The target was a GntR family transcriptional regulator from Acidimicrobiia; the sequence used may be only one domain of it. Regulators of this family are bacterial proteins that bind DNA through a winged helix-turn-helix domain. The binder was a nanobody of 118 residues. All structures and all effects on binding were computed with a structure prediction model, and none was measured.

Target sequence: MRIWIDESARVPPYEQLRAQLRLMVSSGRLKPRERLPPIRSMAEELRLAPGTVARAYRELEWAGIVEGRGRAGTFVVDEPPVAFSVVERQLADAAEAFAAEADRLGAGQQAAMLALETAFASRSDPEMEAD

Starting nanobody: QVQLVETGGGLVQAGGSLRLSCATSGFTFKLNAMGWYRQAPGKERELVASILPGGKTKYADSVKGRFTISRDNAKNTISLEMNSLKPDDTAVYYCNILAGLPGFGSNWGQGTQVTVSS

This is the structural model for those sequences.
Amino acid sequence: MRIWIDESARVPPYEQLRAQLRLMVSSGRLKPRERLPPIRSMAEELRLAPGTVARAYRELEWAGIVEGRGRAGTFVVDEPPVAFSVVERQLADAAEAFAAEADRLGAGQQAAMLALETAFASRSDPEMEAD
Amino acid sequence: QVQLVETGGGLVQAGGSLRLSCATSGFTFKLNAMGWYRQAPGKERELVASILPGGKTKYADSVKGRFTISRDNAKNTISLEMNSLKPDDTAVYYCNILAGLPGFGSNWGQGTQVTVSS
Repeated sequence: MRIWIDESARVPPYEQLRAQLRLMVSSGRLKPRERLPPIRSMAEELRLAPGTVARAYRELEWAGIVEGRGRAGTFVVDEPPVAFSVVERQLADAAEAFAAEADRLGAGQQAAMLALETAFASRSDPEMEAD
Repeated sequence: QVQLVETGGGLVQAGGSLRLSCATSGFTFKLNAMGWYRQAPGKERELVASILPGGKTKYADSVKGRFTISRDNAKNTISLEMNSLKPDDTAVYYCNILAGLPGFGSNWGQGTQVTVSS
């Protein structure tokens, strides 16, 4: 499972984590009944406070996407209430294709994210609107 | 565009009641879990009540038994009935889609101020 947190973004880290996990459930990368990583393990991997990860998991639980089962951990529910807009679905599909291509090229996640950020920066450059 | 408009806040004495309302547009309301959050000065926004598409609810321990969340799928609204209000309930109250995706039109509304005097 690959999660990416941008500490410099305006969106708080717990919300970034929550959104990526919800997207993984919506796209089927996290399947019904699948177990999420333990809070401490996720926090160590992402270099976040355990309370930040716990908040993300709690908000997913309140949204009916996951459920806690005590010592057994946190699991995706059988029928998560996730709805795609057409835009969300299309963007999720494009993102999966990009990740698969990055993987085929042997690119790491950081290199892939940098390439994507560079692509967006080029589209926002005012000088791209020639004359 | 997702739009969320909170109303119904005000000044009330401890022990009083208020009913908040949230008008929504720009998404498929009936398919989404919805929630009420609150944010007191100097504190992080916290989730106080949630309601699933099928009507199942959850509440923070601090409000359980005093607050009731409900939804109207025909009008695309959610409500929060708040009874036995305490000064600690003083906050700006916001509604939103639960687990919304940043950048997909999930925005916070202006909120509605609730002030509970002792």

Residues were numbered sequentially along each chain, not by an antibody scheme. The modelled site combined helical residues of the target (R18, A19, R22, L23, R55, W62, A63, E88) with neighboring loop residues such as G64 and A83. In the starting nanobody, L47, S50 and K58 lay against target W62, while A33, L52 and L98 covered target A63. The CDR3 tip, from A99 to F104, reached the helices around R18, R22 and E88. Framework residue E44 formed a salt bridge with target R55. This nanobody was the first baseline.

**Design 1: S50->F/Y59->M**

Introducing S50->F/Y59->M was predicted to lower binding to the target by a large margin, so the baseline was kept. In the baseline, the CDR2 residue S50 lay against target W62 and its side chain hydrogen-bonded to the W62 backbone; Y59, also in CDR2, made only slight contact with W62. Neither F50 nor M59 could be placed reliably. Phenylalanine is much larger than serine and cannot form that hydrogen bond, which may explain the loss, although the two mutations were not separated.

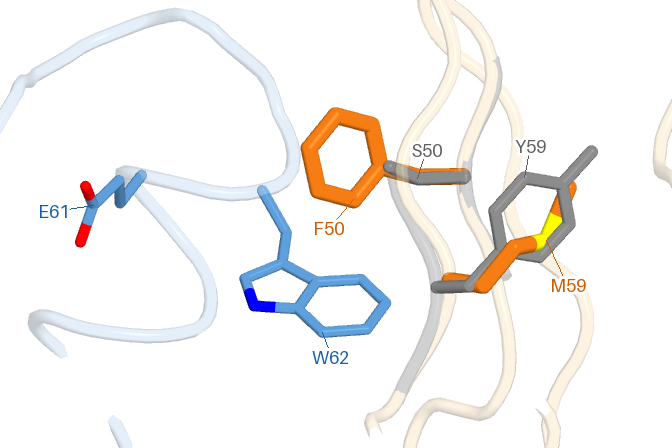
Close-up of S50->F/Y59->M laid onto the earlier pose, with the old side chains in gray, the new ones in orange and target residues E61 and W62 in blue. In every panel, a dashed line is a polar contact in that particular model; only those that persist from model to model count as bonds in the text.

**Design 2: L52->Y/P102->K**

Binding of the nanobody after L52->Y/P102->K was predicted to be far worse than that of the baseline, which stayed unchanged. L52, in CDR2, had rested on target A63 and G64, and P102, in CDR3, on target V11, E15 and A19. The model gave no dependable position for either replacement. A bulkier tyrosine may not have fitted against the small residues A63 and G64, but the share of each mutation is unknown.

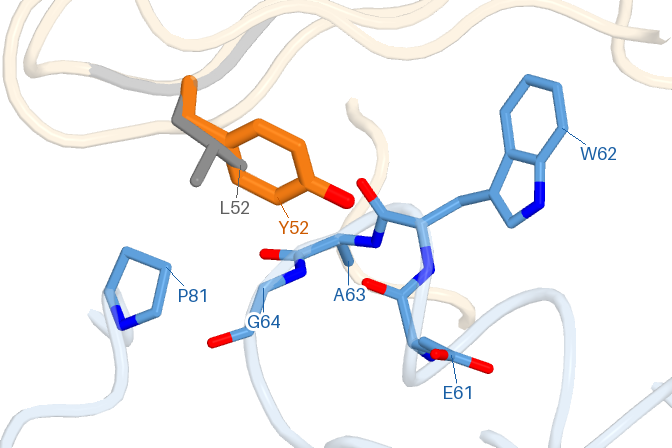
Close-up of L52->Y laid onto the earlier pose, with target residues E61, W62, A63, G64 and P81.

**Design 3: Y59->F/P102->L**

Following Y59->F/P102->L, the target was predicted to be bound about as well as by the baseline, and neither mutation was carried forward. F59 kept the slight contact that Y59 had with target W62. L102 left V11, E15 and A19 and settled on target L91 and A92 instead. L101 gained contact with F84 but lost A19, and the backbone hydrogen bond from G100 to R18 disappeared. These gains and losses may roughly have cancelled.

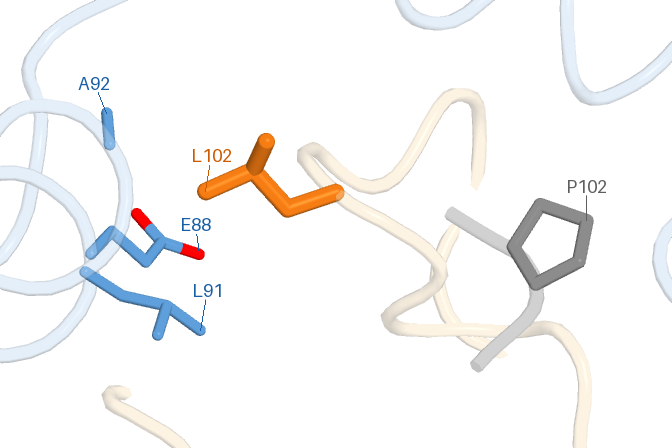
Close-up of P102->L, with the old binder laid onto the new pose and target residues E88, L91 and A92.

**Design 4: L52->A/L98->N**

Summary: L52->A/L98->N and binding to the target. Predicted direction: steeply downward. The baseline therefore stood. Both leucines had contacted target A63, L52 from CDR2 and L98 from the start of CDR3, and L52 also touched G64. Neither A52 nor N98 was given a trustworthy position. The pair removed greasy surface from one nonpolar patch, by shortening one side chain and making the other polar, which probably weakened the hold there.

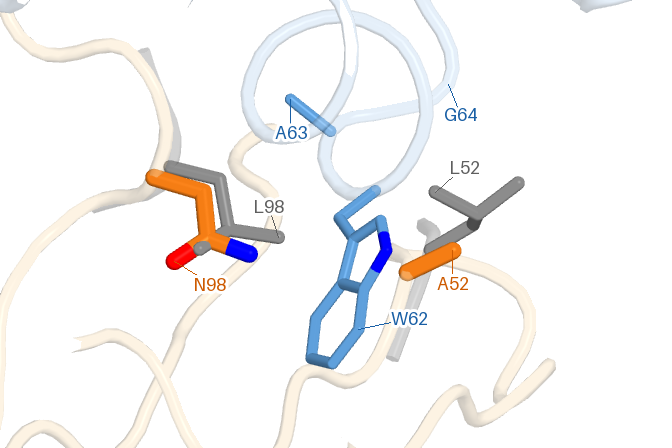
Close-up of L52->A/L98->N, with target residues W62, A63 and G64.

**Design 5: S50->M/F104->H**

The mutations S50->M/F104->H were predicted to render the nanobody far less potent at binding the target than the baseline, which was retained. S50 had held the W62 backbone through its side chain, and F104, in CDR3, had lain against target V87, E88 and L91. No reliable pose emerged for M50 or H104. Methionine cannot replace serine's hydrogen bond, and histidine is more polar than phenylalanine; either change could have contributed.

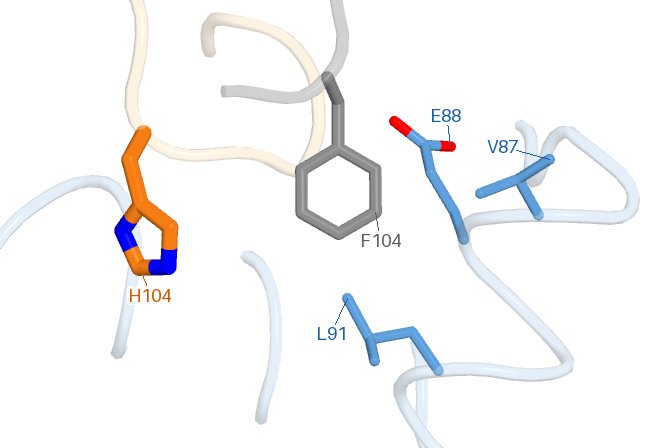
Close-up of F104->H laid onto the earlier pose, with target residues V87, E88 and L91.

**Design 6: G100->P/L101->P**

In the G100->P/L101->P variant, recognition of the target was predicted to be improved over the baseline, and both prolines were carried forward. G100 had made a backbone hydrogen bond to target R18; P100 only brushed R18, A19 and R22. L101 had covered A19, R22, L23 and E88, whereas P101 sat on R22, F84 and E88. Contacts were lost overall, so they do not explain the gain. Proline is rigid, and a stiffer loop that needs less ordering on binding is one possible reason.

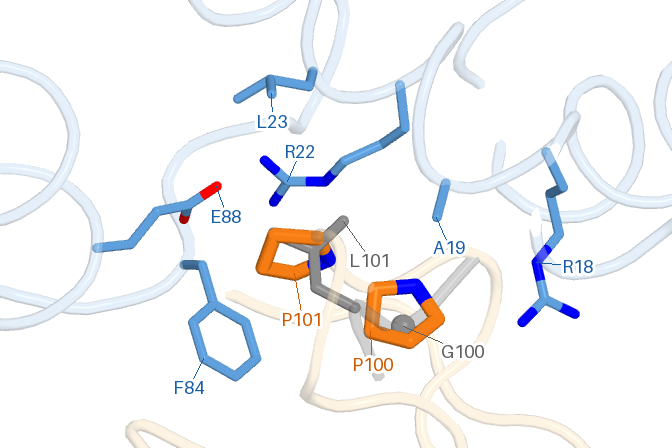
Close-up of G100->P/L101->P, with target residues R18, A19, R22, L23, F84 and E88.

**Design 7: P100->K/P101->E**

Introducing P100->K/P101->E was predicted to lower binding to the target, and the baseline kept its two prolines. K100 regained a backbone hydrogen bond to target R18. E101 touched R22, L23, F84 and E88, and added a salt bridge with R22 and a hydrogen bond to S26. Even so, the design lost ground. E101 also came close to target E88, and repulsion between the two negative charges may have offset the new polar contacts.

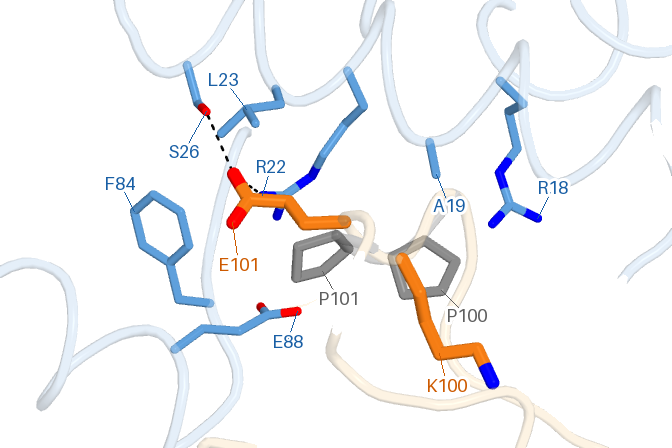
Close-up of P100->K/P101->E, with target residues R18, A19, R22, L23, S26, F84 and E88.

**Design 8: S50->G/P100->D**

Binding of the nanobody after S50->G/P100->D was predicted to be far worse than that of the baseline, which was not replaced. G50 kept only a faint touch on target W62, and the hydrogen bond to the W62 backbone was gone. D100 formed a backbone hydrogen bond to R18, P101 reached L23 and F104 reached L91. Since CDR3 gained contacts, the likelier cause is position 50, where glycine has no side chain to replace serine's.

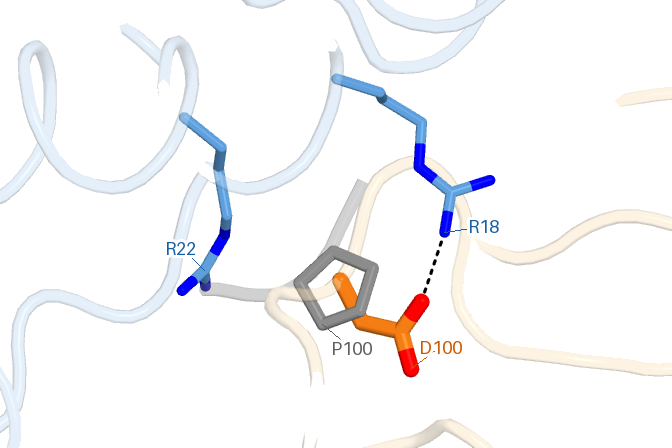
Close-up of P100->D, with target residues R18 and R22.

**Design 9: A33->I/P101->V**

Following A33->I/P101->V, the target was predicted to be bound worse than by the baseline, so neither mutation was kept. I33, in CDR1, still rested on target A63, as A33 had. V101 only grazed R22 and E88, where P101 had made fuller contact and had also covered F84. A60 gained contact with W62, but P53 lost P81. The thinner contact at position 101 may account for part of the drop.

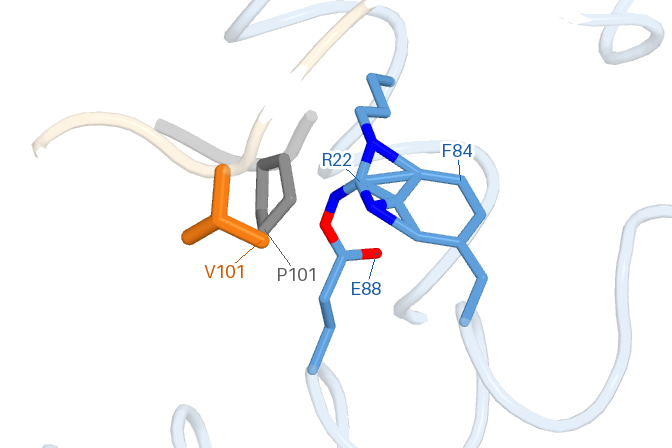
Close-up of P101->V, with target residues R22, F84 and E88.

**Design 10: N32->T/P101->G**

Summary: N32->T/P101->G and binding to the target. Predicted direction: downward. The baseline was left as it was. N32, in CDR1, had no steady contact with the target, and T32 made only a light one with A83. G101 formed a backbone hydrogen bond to target E88 but gave up the contacts of P101 with R22, F84 and E88. Glycine has no side chain to cover those residues, a probable weakness.

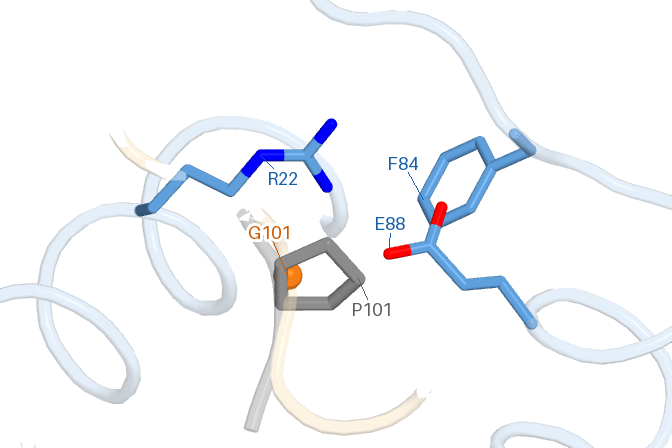
Close-up of P101->G, with target residues R22, F84 and E88.

**Design 11: S50->K/F104->W**

The mutations S50->K/F104->W were predicted to render the nanobody far less potent at binding the target than the baseline, which remained in place. S50 was still bonded to the W62 backbone and lying against W62, while F104 had no steady partner in this baseline. Neither K50 nor W104 could be positioned with confidence. Lysine is long and charged where a small serine had fitted, which may have disturbed the contact with W62.

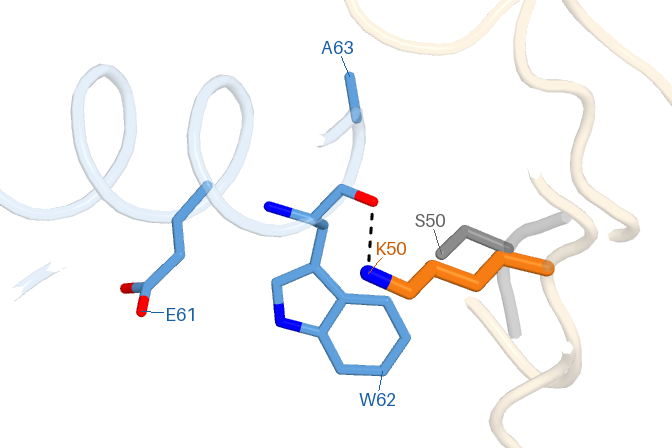
Close-up of S50->K, with target residues E61, W62 and A63.

**Design 12: N32->Y/P102->F**

In the N32->Y/P102->F variant, recognition of the target was predicted to be improved over the baseline, and both mutations were carried forward. Y32 lay on target A83, where N32 had made no steady contact. P102 had touched A19 and L23; F102 covered A19, Q20, L23 and E88, and its backbone hydrogen-bonded to S85 and E88. P101 and F104 both gained contact with S85. The larger aromatic side chains probably buried more surface, though their shares cannot be divided.

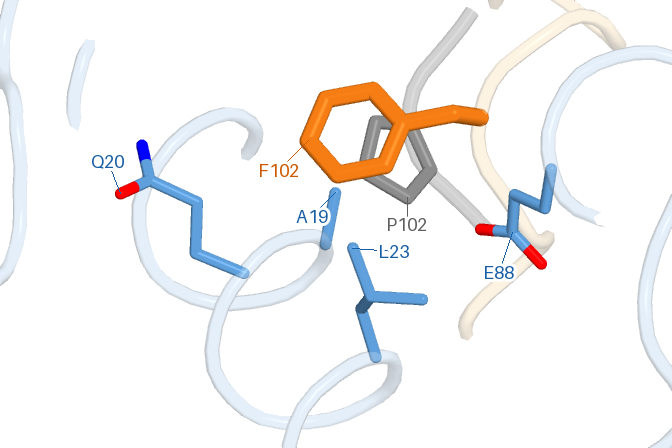
Close-up of P102->F, with target residues A19, Q20, L23 and E88.

**Design 13: Y32->F/A99->I**

Introducing Y32->F/A99->I was predicted to lower binding to the target, and the baseline retained Y32 and A99. F32 stayed on target A83. I99, in CDR3, touched R18, R22, L60 and A63, more than A99 had, but the backbone hydrogen bond from A99 to R22 was lost. Contacts also vanished between A33 and A63, P53 and P81, and F102 and Q20. The bulkier isoleucine may have shifted the nanobody slightly.

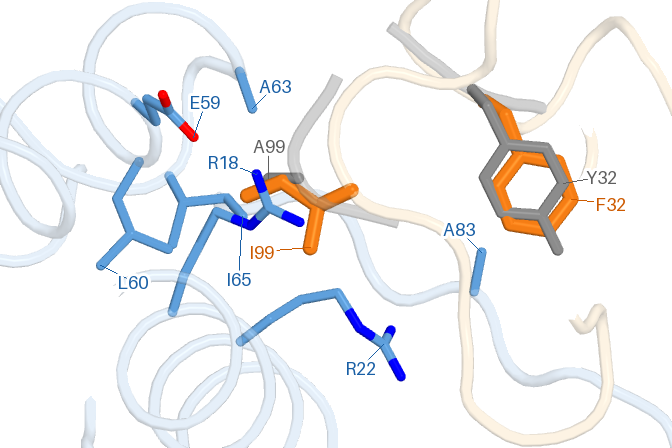
Close-up of Y32->F/A99->I, with target residues R18, R22, E59, L60, A63, I65 and A83.

**Design 14: F102->P/F104->L**

Binding of the nanobody after F102->P/F104->L was predicted to be worse than that of the baseline, which was kept. P102 touched only target L23, whereas F102 had also covered A19, Q20 and E88 and made backbone hydrogen bonds to S85 and E88. L104 had no steady contact, and P101 and residue 104 both lost S85. The smaller proline probably left much of the surface under F102 uncovered.

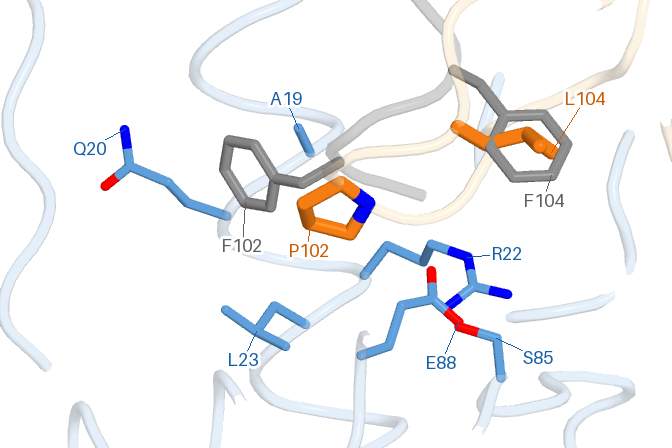
Close-up of F102->P/F104->L, with target residues A19, Q20, R22, L23, S85 and E88.

**Design 15: F104->L/S106->G**

Following F104->L/S106->G, the target was predicted to be bound better than by the baseline, and both mutations were adopted. L104 rested on target S85, as F104 had. S106, late in CDR3, had only grazed E15, and G106 made no steady contact. Elsewhere, the Y32 side chain gained a hydrogen bond to the F84 backbone. That bond may have helped, but the local contacts explain little of the gain.

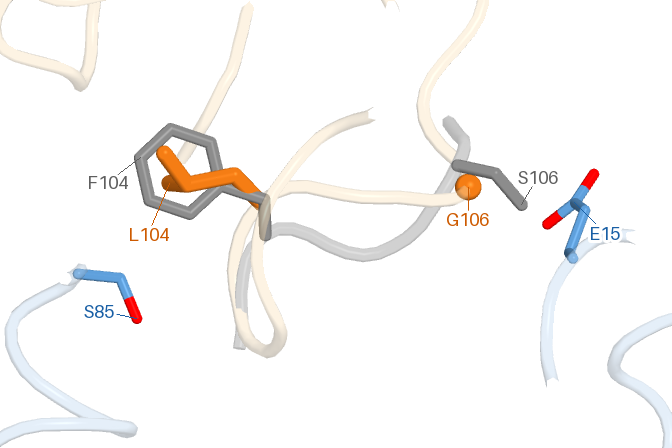
Close-up of F104->L/S106->G, with target residues E15 and S85.

**The final design**

The last variant was the overall best, predicted to bind far better than the starting nanobody. It carried N32->Y, G100->P, L101->P, P102->F, F104->L and S106->G.

Final nanobody: QVQLVETGGGLVQAGGSLRLSCATSGFTFKLYAMGWYRQAPGKERELVASILPGGKTKYADSVKGRFTISRDNAKNTISLEMNSLKPDDTAVYYCNILAPPFGLGGNWGQGTQVTVSS

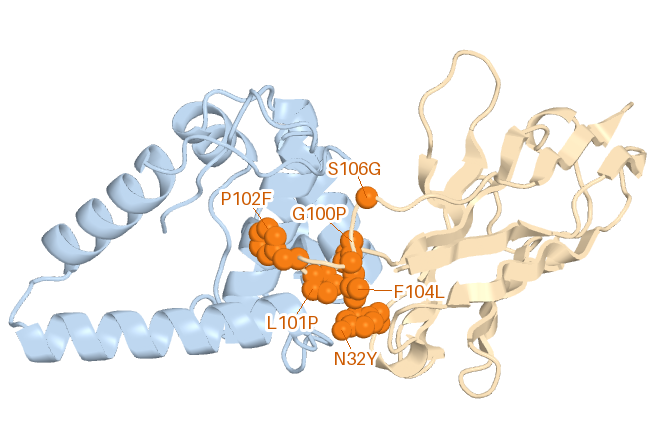
The whole final complex, with the target in pale blue, the binder in pale orange and the side chains that differ from the start shown as orange spheres.

**What this target wants from a binder**

The predictions favored a small, hydrogen-bonding side chain against target W62. Serine at position 50 filled this role, and every design that replaced it, with F, M, G or K, fell far behind, though always with a second mutation present. Leucines at 52 and 98 suited the nonpolar patch at A63 and G64; designs that changed them also fell sharply, but again never singly.

At the CDR3 tip, the predictions favored prolines at 100 and 101. Replacing P101 with E, V or G accompanied a loss each time, and an acidic residue there risks repulsion from target E88. Position 102 favored a large aromatic side chain over A19, Q20, L23 and E88: phenylalanine arrived with a gain, and reverting it to proline, alongside F104->L, came with a loss. Leucine at 104 was compatible with the best design once F102 was in place.

In CDR1, tyrosine at 32 suited the loop at A83 and F84, although its own share was never isolated. Small A99 is best left alone, since the bulkier isoleucine came with a lost backbone hydrogen bond to R22. More contacts did not always mean a better prediction, so a new salt bridge or hydrogen bond should be weighed against what it displaces.